Mutating a minibinder against ribonuclease H

The target is ribonuclease H from birds (Neognathae), possibly a single domain of the protein.

Target sequence: MIRKLESQGVVSKARSPFNSPIWPVRKSSGEWRLTVDYRALNEVTPPLSAAVPDMLELQYELESKAAKWYATIDIANAFFSIPLAAECRAQFAFTWKGIQYTWNRLPQGWKHSPTICHGLIQTALEKGEAPEHLQYIDDIIVWGNTAGEVLEKGEKIIQILLKAGFAISEVK

Starting binder sequence: SKRRILISIMVRIVYLKTAIYATEAEIGDTKPGSDIWKRLIVLLEELEDDLAYMQNALDEFYANQ

Co-folded model of the target and the binder:
């Protein structure tokens, strides 16, 4: 797992005075999940506000559009598409098999990653003048009265996101 | 209605993704190996399974149009 992340440029070998312990956990599927103990980092990191959607409000808002067609756009590995500022990378160091690494990209499992991701995607969509949409972190919802309208809106949003350095996983 | 079914699937997917991110954050803020940490790991796996189920339900919905 770490070798794959390194080959993708998500992590790099490093020497840092900081280190977050890691704790690999085996999933029921037999795959491994890398968990990181961010408690120490979280104590020295300024809090950021987080916007978490209310499901009932989202349901109501989507129904109020009265549109016939809805689609979602899922951004592939959205956190790993966001470079971590070089001056911050040392703080995210961890050790695997005696070798220290840092994250080059926004790490999964850190408490502020969803908020930072949401804000950067929001800014990119605003700069690109995206069609009317709703966004929840790395999910984007578009709607319209014809399938063609929704496809056109989705294509515009995909192009804005590609220009900003994001990849698209699925459009549904 | 078909529209209401579609919206409820989409809302559930957004919820599950948000809950997964929140659960991952809580794991990172919890003592590894503790009882709470272990419960969060189980919850995370359940949420991921539910998300996969709902993503497939969305695919099935479009396949039956």
């Amino acid at each position: 797992m770490i070798r794959k992340l390194e080959s993708q440029g998500v992590v790099s070998k490093a020497r840092s005075p900081f280190n977050s312990p890691i704790w690999p956990v085996r999933k029921s599927s037999g795959e491994w999940r890398l968990t990181v103990d961010y408690r120490a980092l979280n104590e020295v990191t300024p809090p950021l506000s987080a916007a978490v959607p209310d499901m009932l409000e989202l349901q109501y808002e989507l129904e109020s559009k009265a549109a016939k067609w809805y689609a979602t756009i899922d951004i592939a590995n959205a956190f790993f598409s966001i470079p971590l500022a070089a001056e911050c990378r040392a703080q995210f160091a961890f050790t695997w098999k005696g070798i220290q690494y840092t994250w080059n990209r926004l790490p999964q499992g850190w408490k502020h990653s969803p908020t930072i991701c949401h804000g950067l995607i929001q800014t990119a969509l605003e700069k690109g003048e995206a069609p009317e949409h709703l966004q929840y972190i790395d999910d984007i919802i578009v709607w319209g009265n014809t399938a063609g309208e929704v496809l056109e809106k989705g294509e515009k949003i995909i192009q804005i996101l590609l220009k900003a350095g994001f990849a698209i996983s699925e459009v549904k | 209605s078909k529209r209401r079914i579609l919206i409820s699937i989409m809302v559930r997917i957004v919820y599950l993704k948000t809950a997964i991110y929140a659960t991952e954050a809580e794991i990172g803020d919890t003592k590894p190996g503790s009882d709470i940490w272990k419960r969060l790991i189980v919850l995370l796996e359940e949420l991921e399974d539910d998300l996969a189920y709902m993503q497939n339900a969305l695919d099935e919905f479009y396949a039956n149009q």

All structures and binding effects described here are computed; none are measured.

1. It seems from the prediction that the Y62→K variant binds more strongly than the starting design. Y62, in the binder's second helix, hydrogen-bonds to the backbone of target Y70 and K172 and rests against K172. Lysine keeps the bond to Y70 and the packing but gives up the other bond, so the contacts do not explain the gain. K62 is carried forward.

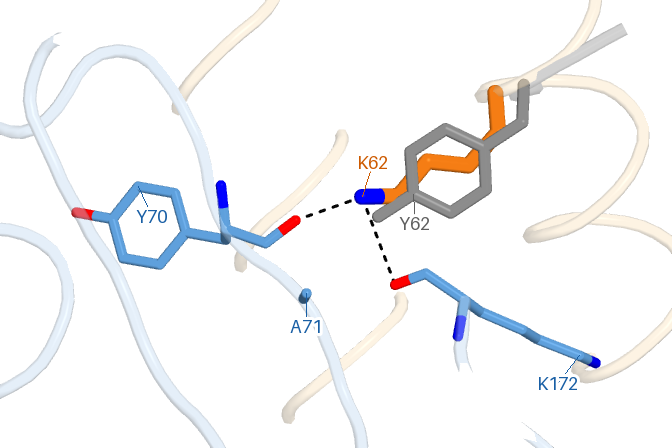
The Y62→K site with target Y70, A71 and K172, showing the old side chain in gray, the new one in orange and target residues in blue. In every panel, a dashed line is a polar contact in that particular model; the text counts only contacts that most of the models share.

2. If V11→F is engineered into the best design so far, the target is predicted to find it a looser partner. V11, in the first helix, nestles against target M55, L58 and Q59. Phenylalanine also reaches L62 and I141, but binder I7, V14 and T18 lose touch with target Q59, L58 and P53, respectively, while other contacts form. The larger ring probably displaces its neighbors, and valine stays.

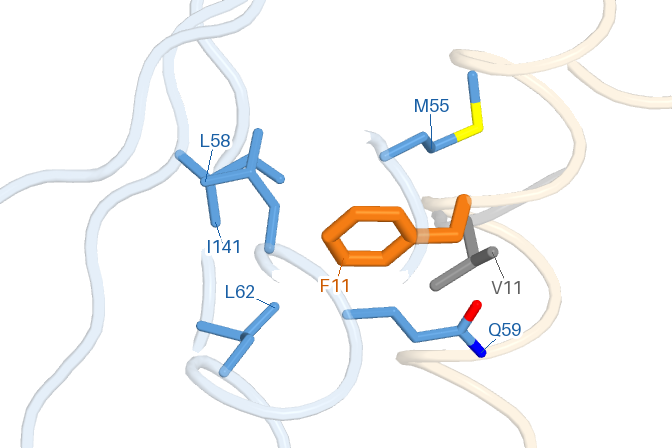
V11→F with target M55, L58, Q59, L62 and I141.

3. Binding is modelled for I7→Y, which hurts it severely. I7, one helical turn from V11, lies against target Q59, L62, E63 and Y70. Tyrosine gains a hydrogen bond to Y70 but leaves Q59 and L62, and binder V11 loses target M55 and L58. A new polar bond apparently cannot repay the loss of close hydrophobic packing. Isoleucine stays.

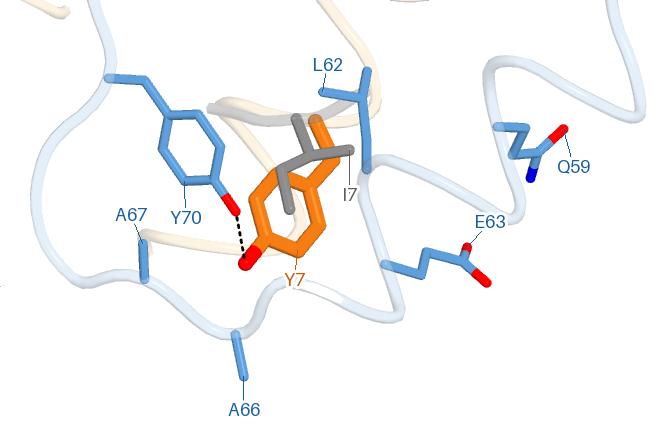
I7→Y with target Q59, L62, E63, A66, A67 and Y70.

4. Checked in silico, E24→T looks like an even trade. E24, late in the first helix, only grazes target G109, and threonine sits more closely against it. Neither that contact nor the loss of charge seems to matter much in this design, which keeps E24.

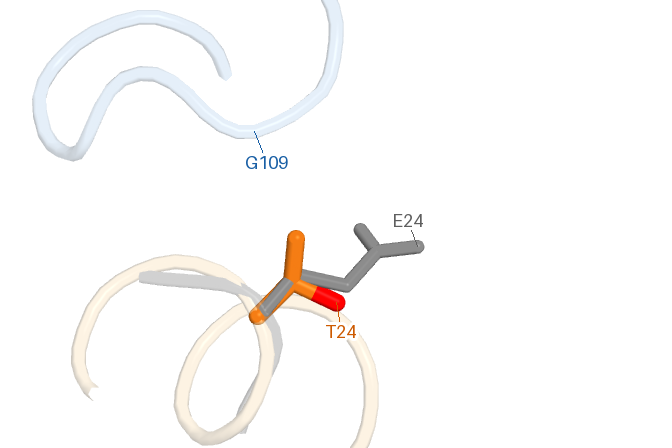
E24→T beside target G109.

5. The E45→Q variant yields about the same predicted affinity as the best design so far. From the second helix, E45 hydrogen-bonds to both the side chain and the backbone of target S28, and glutamine does likewise. The pairing appears to depend on shape and hydrogen bonding more than on negative charge. E45 is retained.

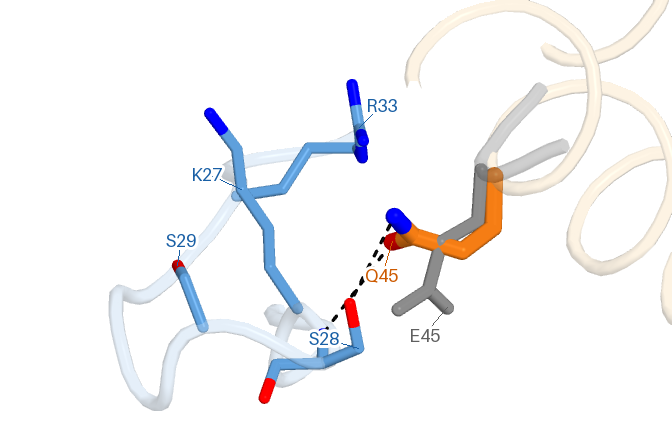
E45→Q with target K27, S28, S29 and R33.

6. Introduced into the binder, K62→I gives a predicted affinity that is badly compromised. K62 bonds to the backbone of target Y70 and lies along K172, whereas the isoleucine variant cannot be placed reliably on the target, leaving its contacts unknown. Lysine and tyrosine both have a long reach and a tip that donates hydrogen bonds. Isoleucine has neither, which may be the difficulty. Lysine stays.

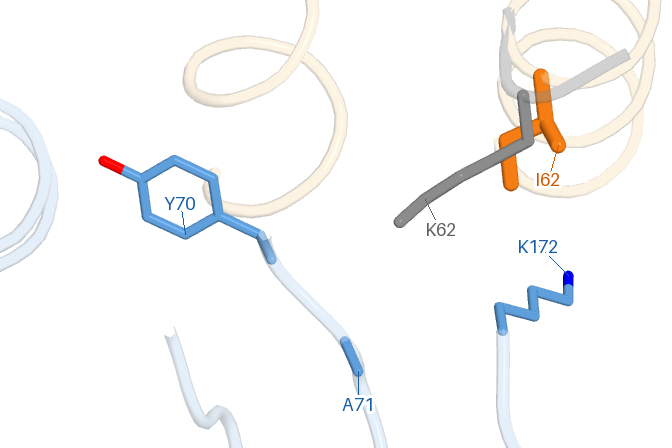
K62→I with target Y70, A71 and K172.

7. The G28→W variant appears, in the model, to bind more strongly than the best design so far. G28, near the end of the first helix, makes only backbone hydrogen bonds, to target Y38 and R39. Tryptophan keeps the Y38 bond and sets its ring against target T35, V36, Y38, W103, P107, Q108, G109 and W110. Binder E24 also gains a hydrogen bond to target Q108, and binder T18 meets target I137. The ring probably fills a hollow that glycine leaves empty. W28 is carried forward.

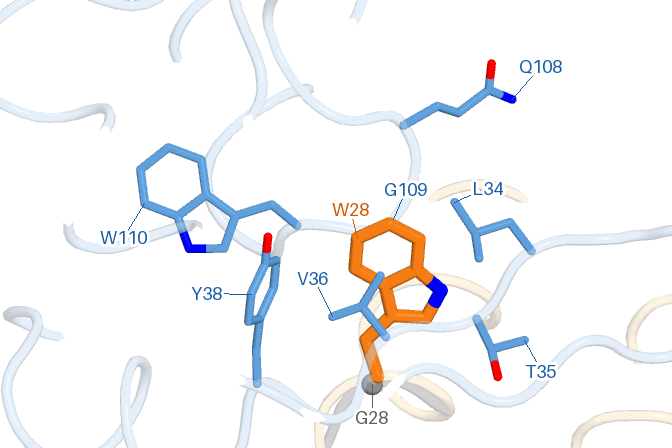
G28→W with target L34, T35, V36, Y38, Q108, G109 and W110.

8. With V11→F engineered into the W28 design, the target is expected to find it a looser partner. The ring again adds target L62 and I141 to valine's contacts, and binder I7 and V14 again lose target Q59 and L58. The salt bridge from binder R4 to target E63 also breaks. Better packing at the far end of the helix does not seem to make room here, and V11 remains.

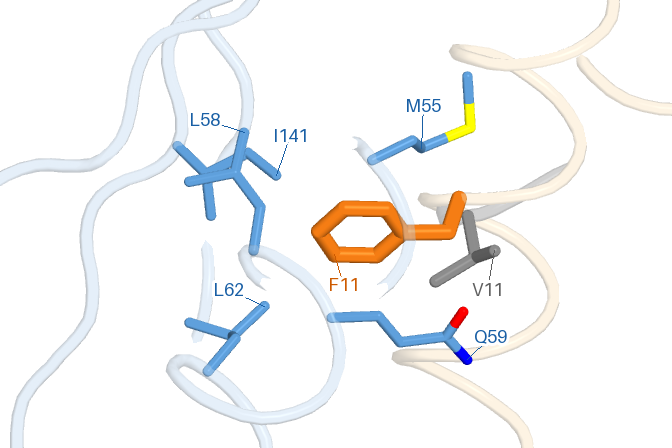
V11→F in the W28 design, with target M55, L58, Q59, L62 and I141.

9. Binding is computed for W28→H, which weakens it. Histidine retains target T35, V36, Y38 and G109 and adds a hydrogen bond to the V36 backbone, but it no longer reaches W103, P107, Q108 or W110. The contacts that binder E24 and T18 gained in round 7 disappear too. The smaller, more polar ring likely fills too little of the hollow, so tryptophan stays.

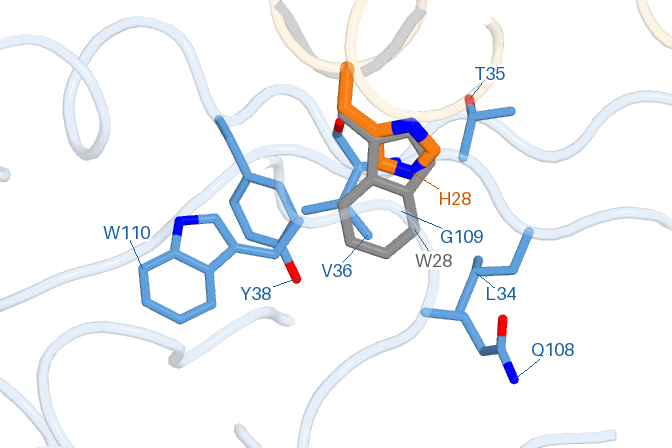
W28→H with target L34, T35, V36, Y38, Q108, G109 and W110.

10. Tested in silico, R12→S looks like a downgrade. At this first-helix position, arginine and serine alike only brush target M55. Binder T18 loses target I137, but the local contacts offer no clear explanation. Serine's weaker tendency to form a helix is one possibility. R12 is kept.

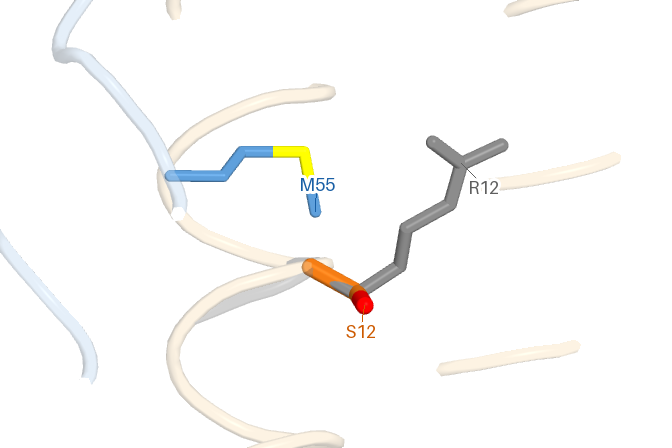
R12→S beside target M55.

11. The E45→K variant brings a loss of predicted affinity. Glutamate hydrogen-bonds to the backbone of target S28, while lysine merely skims R26 and S28. Binder D49 picks up a bond to S28, and binder E24 trades target Q108 for a salt bridge with R33. Unlike glutamate and glutamine, the lysine side chain cannot accept a hydrogen bond, and its charge may be unwelcome near the target's R26 and K27. E45 stays.

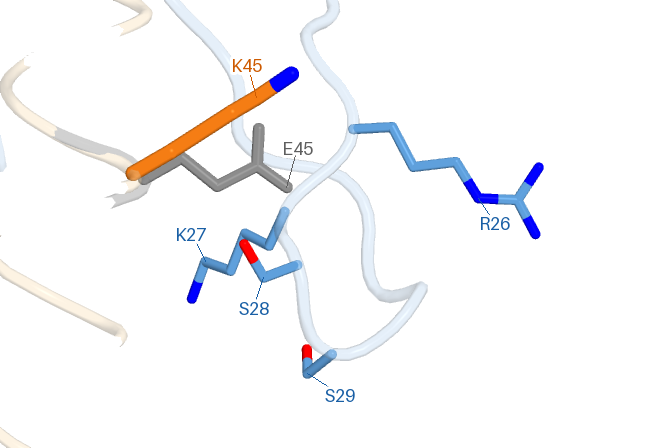
E45→K with target R26, K27, S28 and S29.

12. Introduced into the best design so far, M10→I improves the predicted affinity. M10, in the first helix, touches target Y70 and T72. Isoleucine keeps T72 and exchanges Y70 for I141, while binder K17 gains a salt bridge with target D138. A compact, branched side chain may fit these target strands more snugly than flexible methionine. I10 is carried forward.

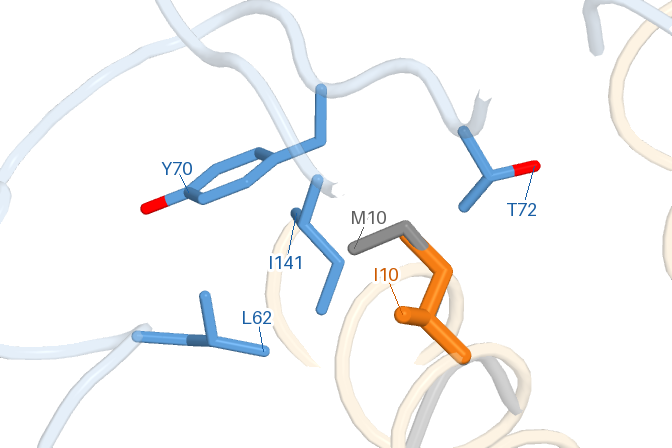
M10→I with target L62, Y70, T72 and I141.

13. It seems that the E48→D variant is modelled to bind about as strongly as the best design so far. E48, in the second helix, forms a salt bridge with target R33, and the shorter aspartate preserves it. Binder E24 also pairs with R33 while losing its packing against target Q108. Arginine's flexibility probably accommodates either acid. E48 is retained.

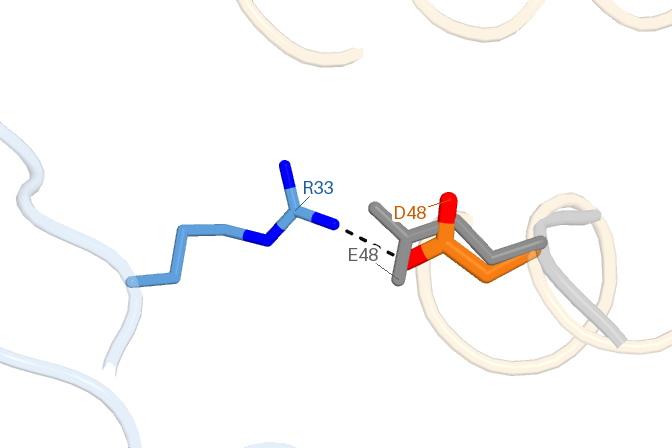
E48→D beside target R33.

14. If L58→Y is engineered into the binder, the target is predicted to find it an essentially unchanged partner. Binder L58, in the second helix, leans on target K172. Tyrosine does too and adds a hydrogen bond to the K172 backbone, but binder Q55 loses its own bond to K172 and binder L6 leaves target Y70. Gains and losses plausibly cancel, and leucine stays.

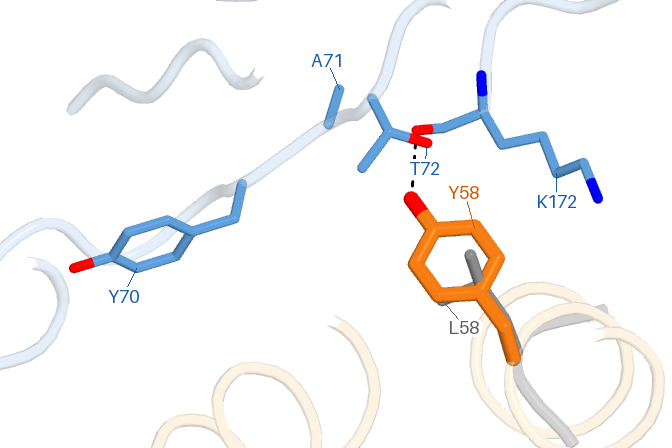
L58→Y with target Y70, A71, T72 and K172.

15. Binding is modelled for V11→F in the I10 design, where the mutation hurts it. Phenylalanine once more extends beyond valine's partners to target L62 and I141. Although some neighbors find new contacts, binder R4, I7 and V14 lose target E63, Q59 and L58, respectively. The recurring pattern suggests that a side chain can touch more of the target and still worsen the fit of its helix. V11 is kept.

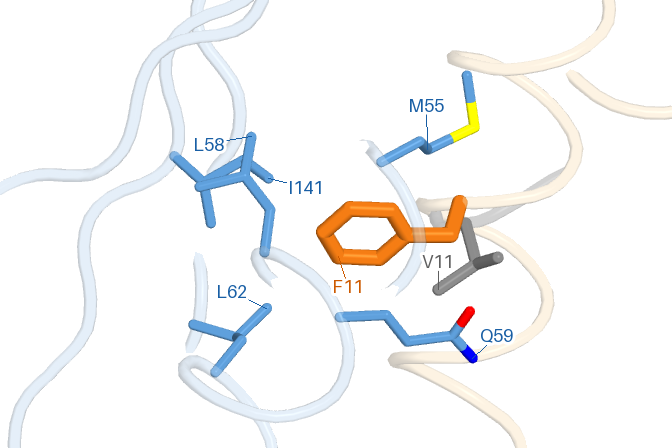
V11→F in the I10 design, with target M55, L58, Q59, L62 and I141.

16. Checked in silico, L6→M looks like a draw. Leucine and methionine both rest against target Y70 from early in the first helix, and the only addition is packing between binder D59 and target K172. Either nonpolar side chain seems sufficient to cover the aromatic ring. L6 stays.

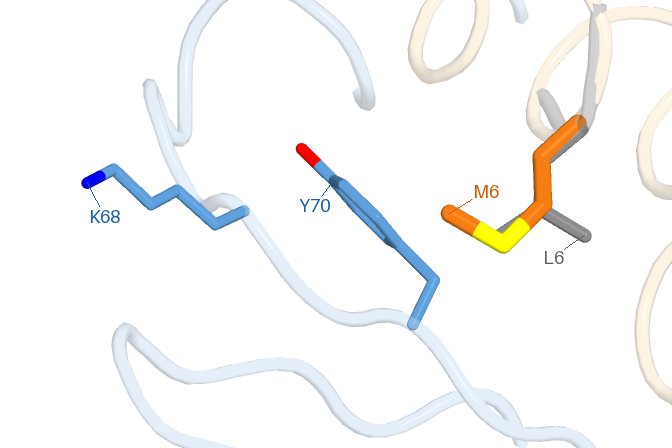
L6→M with target K68 and Y70.

The best design overall comes from round 12 and carries Y62→K, G28→W and M10→I. Its predicted binding is far better than that of the starting design, and its interface is modelled with confidence.

Final binder sequence: SKRRILISIIVRIVYLKTAIYATEAEIWDTKPGSDIWKRLIVLLEELEDDLAYMQNALDEFKANQ

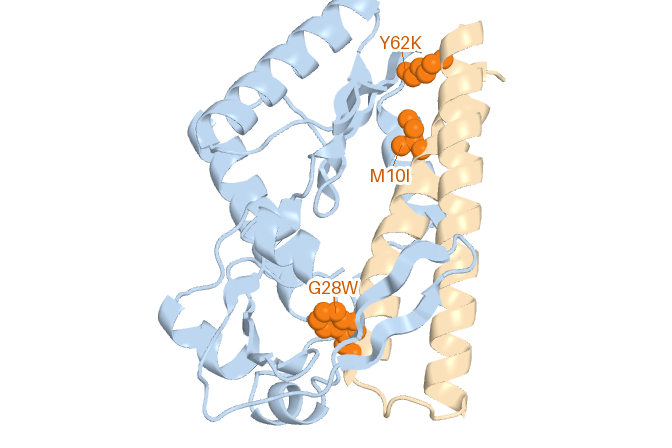
The final complex, with the target in pale blue, the binder in pale orange and the side chains that differ from the start as orange spheres.

Against this target, the predictions favor a first helix with compact hydrophobic residues early and a large aromatic ring near its end. Binder I7, I10 and V11 fit the surface that includes target M55, L58, L62, Y70 and I141, while W28 occupies the hollow lined by target T35, V36, Y38, W103 and P107 to G109. Between them, binder K17 pairs with target D74, D138 and D139, and binder Y21 meets target F79, P114 and I137, though neither position is tested by mutation.

On the second helix, the predictions favor a hydrogen-bond acceptor at position 45 for target S28, and lysine at 62 to reach the backbone of target Y70. Either acid serves at 48 opposite target R33, and positions 6, 24 and 58 tolerate the substitutions tried. The choices to avoid are tyrosine at 7, phenylalanine at 11, serine at 12, glycine or histidine in place of W28, lysine at 45 and isoleucine at 62. Added bulk is predicted to help where the target appears to have space to fill, and to hurt where it displaces neighbors that already fit.